Researcher: The target is a bacterial sigma factor, and the sequence may be only one domain of it.
Target sequence: MPTLETNRAIDAVWRIESARLIAGLTRMVHDVGLAEELAQDALVAALEQWPASGVPRNPGAWLMTVAKRRVIDLLRRKERLDQKV
Starting design, an antibody Fv, with VH and VL each numbered straight through from 1: VH: EVQLQESGTELVKPGASVKISCKASGYTDTVYRLHWVKQRPEQGLEWIGYILPRFGKTKYNEKFKVKATLTADQSSSTAYMQLNSLTSEDSAVYFCKRPGSALYPEDYWGQGTTLTVSS VL: DIELTQSPSSLSASLGGKVTITCKASQDVSLSLGWYQHKPGKGPRLLIHYTSMLQPGIPSRFRGSGSGRDYSFSISNLEGGDIATYYCLQDNRGHTFGGGTKLEIK

Predicted starting complex, target first:
């Protein structure tokens, strides 16, 4: 019951926000495919968390924050950091 | 844990059509692109296209734009590839794959569907 | 539209040796290049993602590097289990596989 209604709300938010989210991420990573993957990770986080917590007051900002954290984690894992030893 | 289960091996006649399925085990897997890849020993690996199962958005390799049609049923977490007007050139192993992500870094492939087109 | 030129098409090397495979893209793929191992009768196995990131469980004797249009992949301390065909893949814009490199070990 709550999951179906929440899924519809999340899909509606995604329809509104995804293009801006992906465009912003593309400017950070310079790779449209990677930007889309990072945006998809943020949507998965919403599908896992919003049923319990409710949809945030600013869903677009929430999605961007989650995706940006993933970008930072990815950039830190690049060969440079792993090769410091 | 991601698992991709493809439909079984197919033996078909030239000119026919076939529909290959790929079922994902995870509810959230429908968010990610699901790719289809053709494998022939002498031609290597060829990308056919992808679908976003949750939203139905597709992208095709131009080479396969007429040959293949990608669809999905989000409620069953199942994607489909239909191949039309089959010839011997379509005899191959066909894989579905879900690429790695930050949450699921490993690349996941179905077991492969062997298609044999023979008179 | 992106083409990948993978070189060489075949290699023969000794156990314990090292091989290097290159992959040149027709345009900048911004580090979005991976390397697959493919053995007959099995599905392809991703070894390296995003130029140099090893997949879980892949030993460090597999290495990737590169940027822009020019990428390379090496295997050190070759083992018999490394006999396979290796492919580069770009996923910056759509997907393109390289032509493959068949590795034999003598």
């Amino acid at each position: 019951m709550p999951t179906l209604e929440t899924n519809r709300a999340i899909d509606a938010v995604w329809r509104i926000e995804s293009a801006r989210l992906i465009a912003g991420l593309t400017r950070m990573v310079h790779d449209v495919g990677l930007a889309e993957e990072l945006a998809q990770d943020a949507l998965v986080a919403a599908l896992e968390q919003w049923p319990a917590s409710g949809v945030p007051r600013n869903p677009g900002a929430w999605l961007m924050t989650v995706a940006k954290r993933r970008v930072i984690d990815l950039l830190r894992r690049k060969e440079r950091l792993d090769q410091k030893v | 844990e991601v698992q991709l289960q493809e439909s079984g091996t197919e033996l078909v006649k030239p000119g026919a059509s076939v529909k290959i399925s790929c079922k994902a085990s995870g509810y959230t897997d429908t968010v990610y692109r699901l790719h289809w890849v053709k494998q022939r020993p002498e031609q290597g690996l060829e990308w056919i296209g992808y679908i976003l199962p949750r939203f139905g958005k597709t992208k095709y390799n131009e080479k396969f734009k007429v040959k293949a049609t990608l669809t999905a049923d989000q409620s069953s977490s199942t994607a489909y590839m239909q191949l039309n007007s089959l010839t011997s050139e379509d005899s191959a192993v066909y894989f579905c794959k879900r690429p790695g992500s930050a949450l699921y870094p490993e690349d996941y492939w179905g077991q492969g569907t062997t298609l044999t087109v023979s008179s | 539209d992106i083409e990948l030129t993978q070189s060489p098409s075949s290699l023969s090397a000794s156990l314990g040796g090292k091989v290097t495979i290159t992959c040149k893209a027709s345009q900048d793929v911004s580090l979005s290049l991976g390397w697959y191992q493919h053995k007959p009768g099995k599905g392809p196995r991703l070894l390296i993602h995003y130029t140099s990131m090893l997949q879980p469980g892949i030993p460090s004797r597999f290495r990737g590097s590169g940027s822009g249009r020019d990428y390379s992949f090496s295997i050190s301390n070759l083992e018999g289990g490394d006999i396979a065909t290796y492919y580069c893949l770009q996923d910056n814009r759509g997907h393109t596989f390289g032509g493959g490199t068949k590795l034999e070990i003598k």
The structures are computed, and so is every effect on binding reported here: each comes from scoring a modelled interface, with no experiment behind it. Start with F55W in VH, in CDR-H2. Is the target predicted to be bound less tightly after it?

Modeller: No, more tightly, by the prediction, so W55 enters the reference. In the starting model, F55 packs against the target's W14 and L43. W55 keeps W14, adds I10 and forms an H-bond to D11, though its L43 contact is gone. A likely reason is that tryptophan offers a broad aromatic surface plus a polar N-H, which suits a greasy patch with an acid beside it.

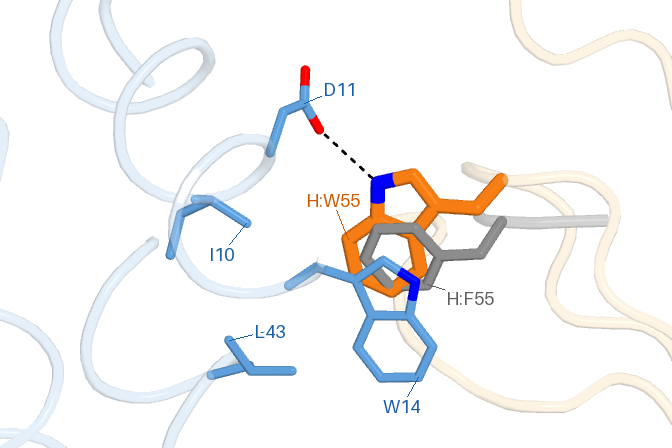
Close-up of VH F55W, with the old side chain in gray, the new one in orange and the target's I10, D11, W14 and L43 in blue. In every panel, a dashed line is a polar contact in that particular model; the description keeps to bonds found in a majority of the models.

Researcher: Next is N92I in VL, in CDR-L3. In your view, is that variant a gain or a loss for predicted binding?

Modeller: Seemingly a loss, so N92 stays. In the reference, N92 lies against the target's D31 and H-bonds to it, while its backbone pairs with the backbone of G33. I92 still touches D31, but both H-bonds disappear. The likely problem is polarity: isoleucine's side chain can't H-bond, so it has little to offer an aspartate.

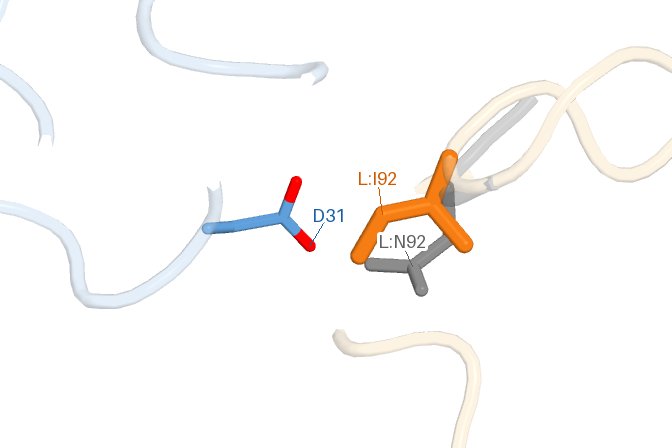
Close-up of VL N92I, with the old binder laid onto the new pose and the target's D31 drawn.

Researcher: Now A102V in VH, in CDR-H3. Does it reduce the binder's predicted affinity for the target?

Modeller: No, the prediction is that it raises it, and V102 joins W55 in the reference. A102 sits against the target's E37 and L38, with a backbone H-bond to D41. V102 gives those up in the model and packs on L74 instead, while VH L103 nearby picks up contact with R70. The gain may come from valine's larger hydrophobic side chain meeting a leucine, although some contacts are lost in exchange.

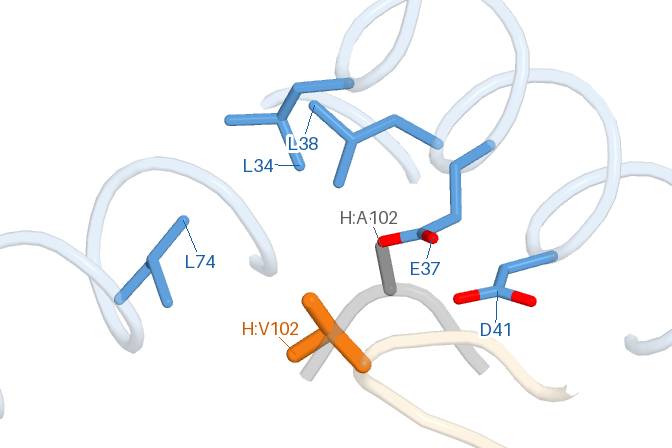
Close-up of VH A102V, with the target's L34, E37, L38, D41 and L74 drawn.

Researcher: The neighbouring residue, then: S101T in VH, also in CDR-H3. Does it improve the modelled complementarity at the interface?

Modeller: No, predicted binding worsens, and S101 is kept. That isn't obvious from the residue itself. S101 packs on the target's E37 and H-bonds to D41; T101 does both and also packs on D41. Elsewhere, VL N92 loses a backbone H-bond with V32, but VH R33 gains a salt bridge with E36. The contacts don't settle why the extra methyl group costs anything.

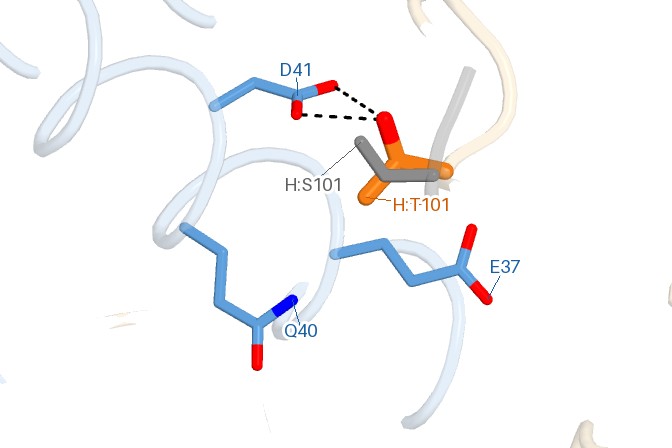
Close-up of VH S101T, with the target's E37, Q40 and D41 drawn.

Researcher: The same kind of swap in the other chain: S32T in VL, in CDR-L1. Is the target expected to be bound less tightly?

Modeller: Yes, less tightly, according to the prediction, so S32 remains. S32 makes an H-bond to the target's D31. T32 keeps the hydroxyl but loses that bond, and is left with only slight contact with D31 and L34. Threonine's extra bulk may prevent the hydroxyl from settling where serine's does. VH W55 also loses its contacts with I10 and L43 in this model.

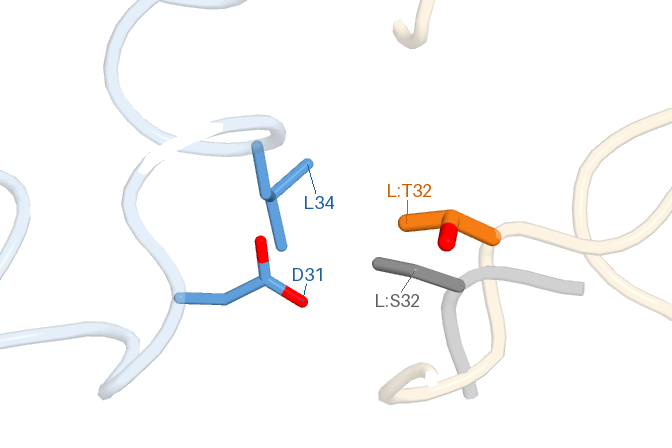
Close-up of VL S32T, with the target's D31 and L34 drawn.

Researcher: On to Y32L in VH, in CDR-H1. Would you call it a gain or a loss for predicted binding?

Modeller: Seemingly a loss, and a large one; the reference keeps Y32. The tyrosine packs on the target's Q40 and V44. For L32 the model finds no placement it can trust, so its contacts can't be read. One inference is that leucine, though hydrophobic, lacks the aromatic ring and the hydroxyl that tyrosine brings to a patch that is part polar, part greasy.

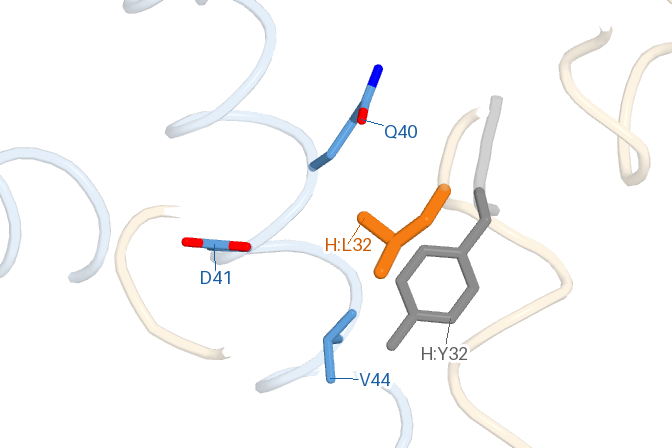
Close-up of VH Y32L, with the target's Q40, D41 and V44 drawn.

Researcher: Consider S30R in VL, in CDR-L1. Does it reduce the predicted affinity?

Modeller: Yes, the prediction is that it reduces it greatly, so S30 stays. S30 has only light contact with the target's H30 and D31. R30 actually gains local contacts, packing on H30 and H-bonding to its backbone. Against that, VL N92 loses its backbone H-bond with V32. So large a drop isn't explained by these contacts; a long, charged side chain may simply be hard to fit here.

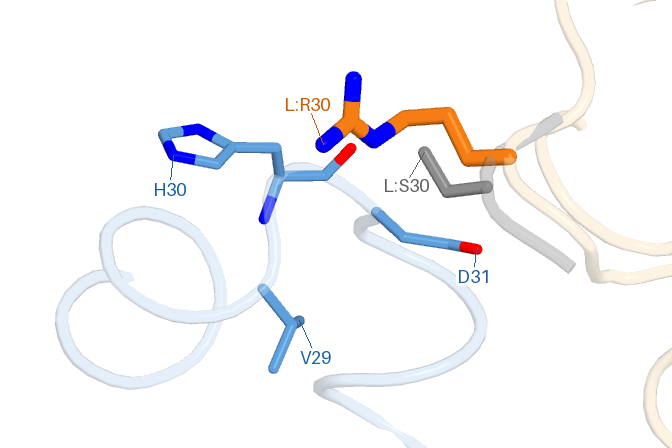
Close-up of VL S30R, with the target's V29, H30 and D31 drawn.

Researcher: Back to position 32 of VH, with Y32D this time. Does it improve the modelled fit to the target?

Modeller: No, predicted binding worsens by a wide margin, and Y32 is retained. As with leucine, the model gives no dependable position for the new side chain, while the tyrosine rests on the target's Q40 and V44. Aspartate is small, charged and without a ring, so it probably can't replace that packing, least of all beside a valine.

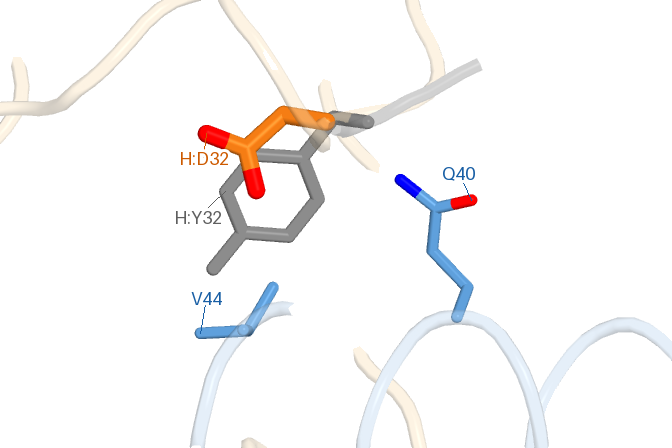
Close-up of VH Y32D, with the target's Q40 and V44 drawn.

Researcher: In CDR-H2 of VH, take L52V. Will the target be held less tightly, by the prediction?

Modeller: Yes, less tightly, it predicts, so L52 stays in the reference. L52 packs on the target's W14; V52 has no lasting contact with the target at all. Valine is hydrophobic too, but shorter, so reach is the probable difference. VH R33 also trades an H-bond to Q40 for a salt bridge with E36, and VL N92 loses its backbone H-bond with V32.

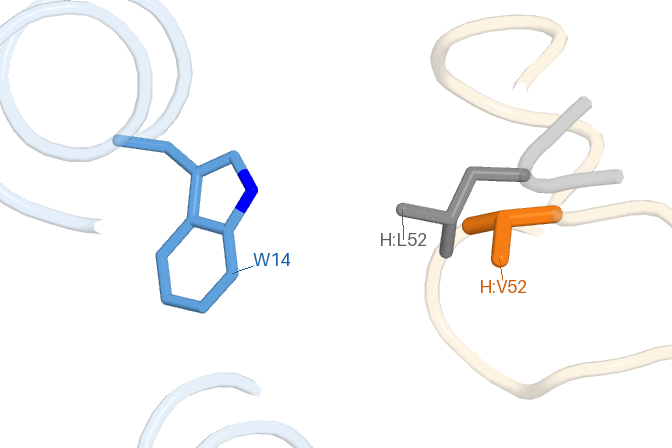
Close-up of VH L52V, with the target's W14 drawn.

Researcher: Position 92 of VL again, now as N92S. A gain or a loss for predicted binding?

Modeller: Seemingly neither; the prediction is a wash, and the reference is left unchanged. N92 packs on the target's D31, H-bonds to it, and pairs through its backbone with V32 and G33. S92 keeps the H-bond to D31 and the backbone link to G33, but loses the packing and the link to V32. Since isoleucine loses the D31 bond and serine keeps it, a small polar side chain appears to be what matters.

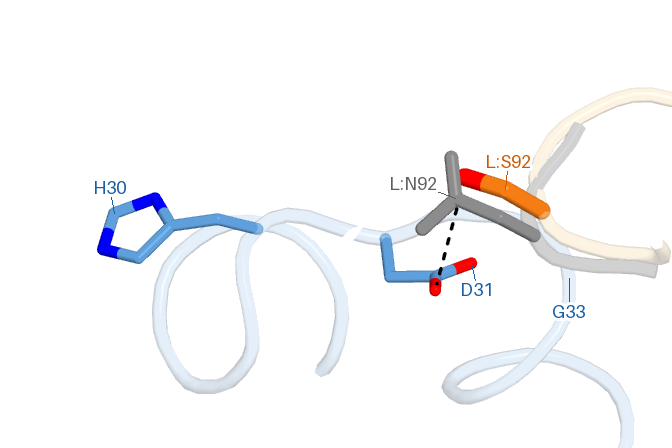
Close-up of VL N92S, with the target's H30, D31 and G33 drawn.

Researcher: What about D29H in VH, in CDR-H1? Does it lower the predicted affinity?

Modeller: Yes, the prediction is that it lowers it greatly, so D29 stays. D29 itself does little, only grazing the target's L47, and H29 has no steady contact. The visible changes are further off: VH L52 loses W14, VH W55 loses I10, and VL N92 no longer packs on D31. Those losses fit a weaker interface, but the contacts don't show how H29 would cause them.

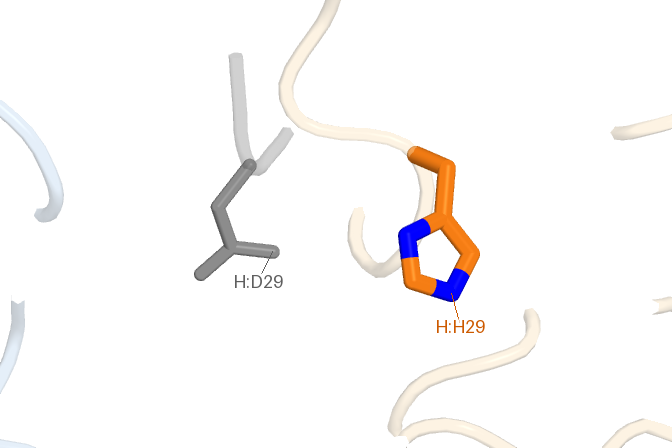
Close-up of VH D29H, with the old binder laid onto the new pose and no target residue near enough to be drawn.

Researcher: Two positions along in the same loop, V31Y in VH. Does it improve predicted complementarity?

Modeller: No, predicted binding worsens greatly, and V31 is kept. V31 packs on the target's L43 and L47. Y31 keeps L47 and reaches I10, but loses L43, and the whole binder shifts in the model. VH R33 then loses its H-bonds to Q40, and VH R54 loses one to N7. Tyrosine is probably too large for a space that valine fills.

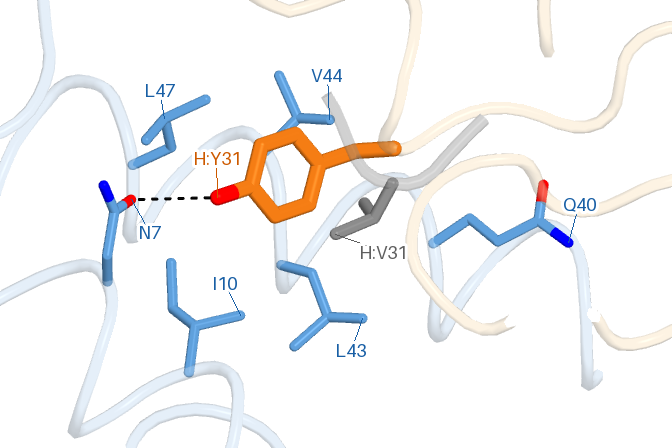
Close-up of VH V31Y, with the target's N7, I10, Q40, L43, V44 and L47 drawn.

Researcher: V102 in VH came in during an earlier round. Is the target predicted to be bound less tightly after V102N?

Modeller: Yes, much less tightly, the model predicts, so V102 holds its place. The valine packs on the target's L74, whereas N102 gets no placement that can be relied on. Asparagine is polar, and a leucine gives it nothing to H-bond with, which is a reasonable guess at the cause.

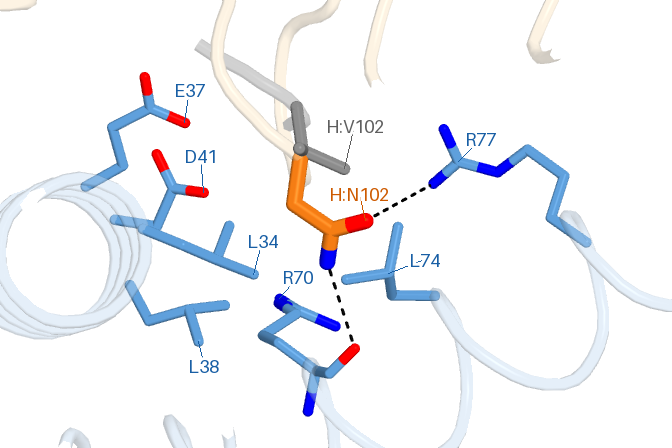
Close-up of VH V102N, with the target's L34, E37, L38, D41, R70, L74 and R77 drawn.

Researcher: Now D91K in VL, in CDR-L3. Gain or loss, as the prediction has it?

Modeller: Seemingly a gain, so K91 joins W55 and V102 in the reference. D91 places a negative charge close to the target's E37, which is also negative. K91 reverses the charge, forming a salt bridge with E37 and packing against it. Replacing repulsion with attraction is the natural inference. In VH, V31 also gains V44, and Y50 gains E36.

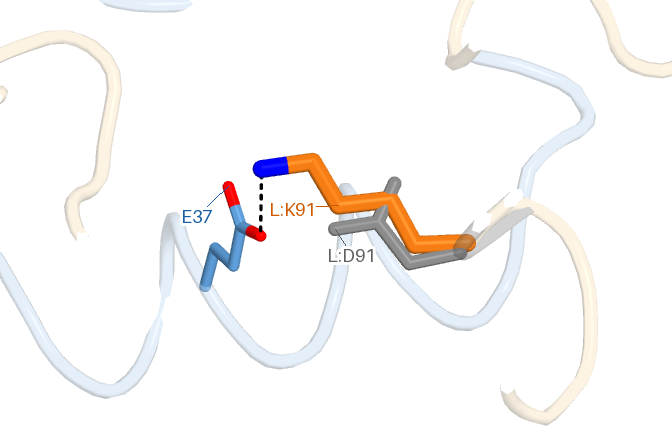
Close-up of VL D91K, with the target's E37 drawn.

Researcher: Position 29 of VH once more, as D29S. Does this substitution reduce the predicted affinity?

Modeller: No, the prediction leaves it about as it is, and the reference keeps D29. The aspartate's packing on the target's L47 is lost, and S29 makes no steady contact; VH Y104 also loses D41. That contact with L47 therefore seems to be worth little. Because neutral serine is tolerated, losing the negative charge can't by itself account for histidine's poor result.

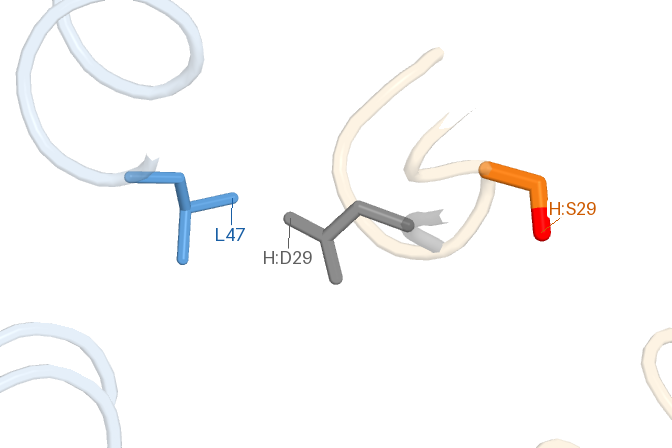
Close-up of VH D29S, with the target's L47 drawn.

Researcher: And Y32H in VH, a third substitution at that position. Does it improve the modelled interface?

Modeller: No, predicted binding is essentially unchanged, so Y32 remains. H32 keeps the packing on the target's Q40 and V44 and adds an H-bond to Q40, yet no net gain appears. Histidine, unlike leucine and aspartate, has an aromatic ring, so a ring with some polar character looks like the common requirement.

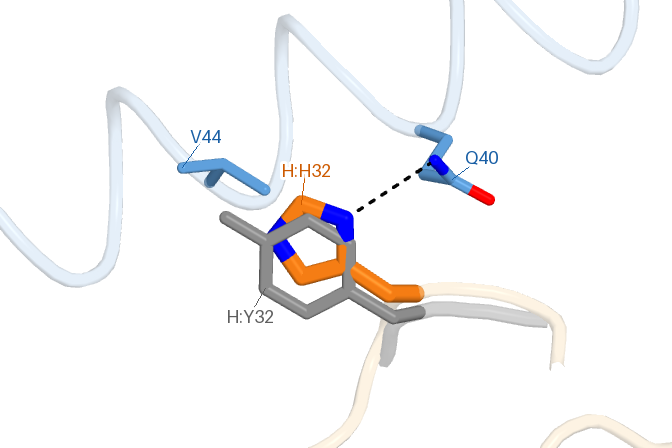
Close-up of VH Y32H, with the target's Q40 and V44 drawn.

Researcher: L52S in VH returns to CDR-H2. Is binding expected to be less tight?

Modeller: Yes, less tight, by the prediction, and L52 stays. S52, like V52, loses the target's W14. Serine is both small and polar, so it is poorly suited to a large aromatic side chain. VH Y50 also loses its packing and H-bond to E36, although VH R33 gains a salt bridge with that same residue.

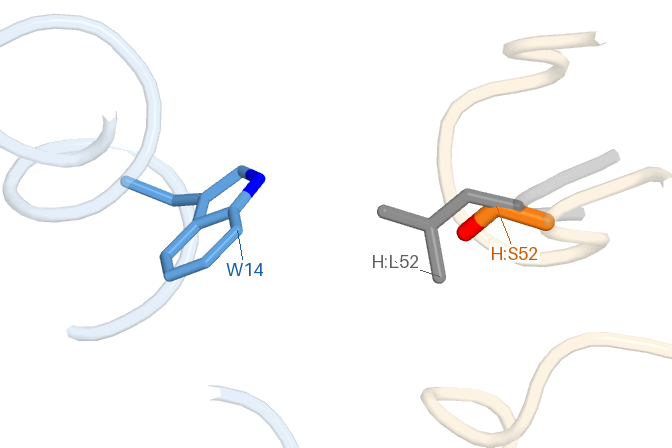
Close-up of VH L52S, with the target's W14 drawn.

Researcher: Then L31D in VL, in CDR-L1. How does the prediction see it, gain or loss?

Modeller: Seemingly neither, so the reference keeps L31. The leucine packs on the target's K78; D31 of VL forms a salt bridge with K78 instead. Opposite charges suit each other, but that benefit may be offset elsewhere, since VH Y104 loses V44 and its H-bond to E48, and VH Y50 loses its packing on E36.

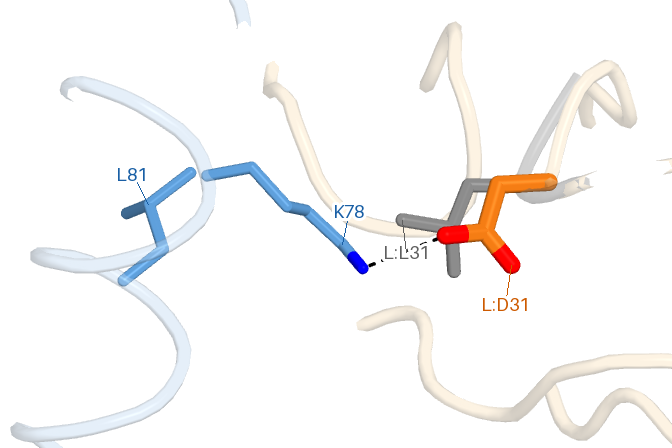
Close-up of VL L31D, with the target's K78 and L81 drawn.

Researcher: Which design is the overall best, then?

Modeller: The reference carrying VH F55W, VH A102V and VL D91K, which is predicted to bind far better than the starting design.
Final design: VH: EVQLQESGTELVKPGASVKISCKASGYTDTVYRLHWVKQRPEQGLEWIGYILPRWGKTKYNEKFKVKATLTADQSSSTAYMQLNSLTSEDSAVYFCKRPGSVLYPEDYWGQGTTLTVSS VL: DIELTQSPSSLSASLGGKVTITCKASQDVSLSLGWYQHKPGKGPRLLIHYTSMLQPGIPSRFRGSGSGRDYSFSISNLEGGDIATYYCLQKNRGHTFGGGTKLEIK

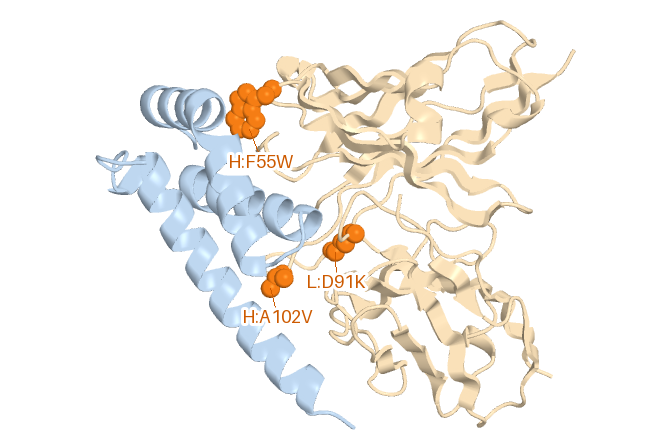
The whole final complex, with the target in pale blue, the binder in pale orange and the side chains that differ from the start as orange spheres.

Researcher: So what does this target want from a binder?

Modeller: The predictions favor a greasy VH centre with polar and charged contacts around it. At VH 55, a large aromatic suits the target's I10 and W14, and tryptophan does better than phenylalanine. VH 52 needs leucine's reach to W14; valine and serine both fall short. VH 31 favors a compact valine over tyrosine. VH 32 calls for an aromatic ring with polar character, tyrosine or histidine, rather than leucine or aspartate. At VH 102, facing L74, valine is preferred to alanine, and asparagine is to be avoided.

In VL, position 91 wants a positive charge facing E37, not a negative one. Near D31, position 92 wants a small polar side chain, asparagine or serine, and position 32 favors serine over threonine. VL 31 accepts leucine or aspartate beside K78.

Some advice is less certain. The predictions favor keeping serine at VH 101 and VL 30, and avoiding histidine at VH 29, but the contacts don't fully explain why. VH R33 and R54 contact E36 and D11 in the final model, which suggests that positive charge is useful there, but no substitution tests either one.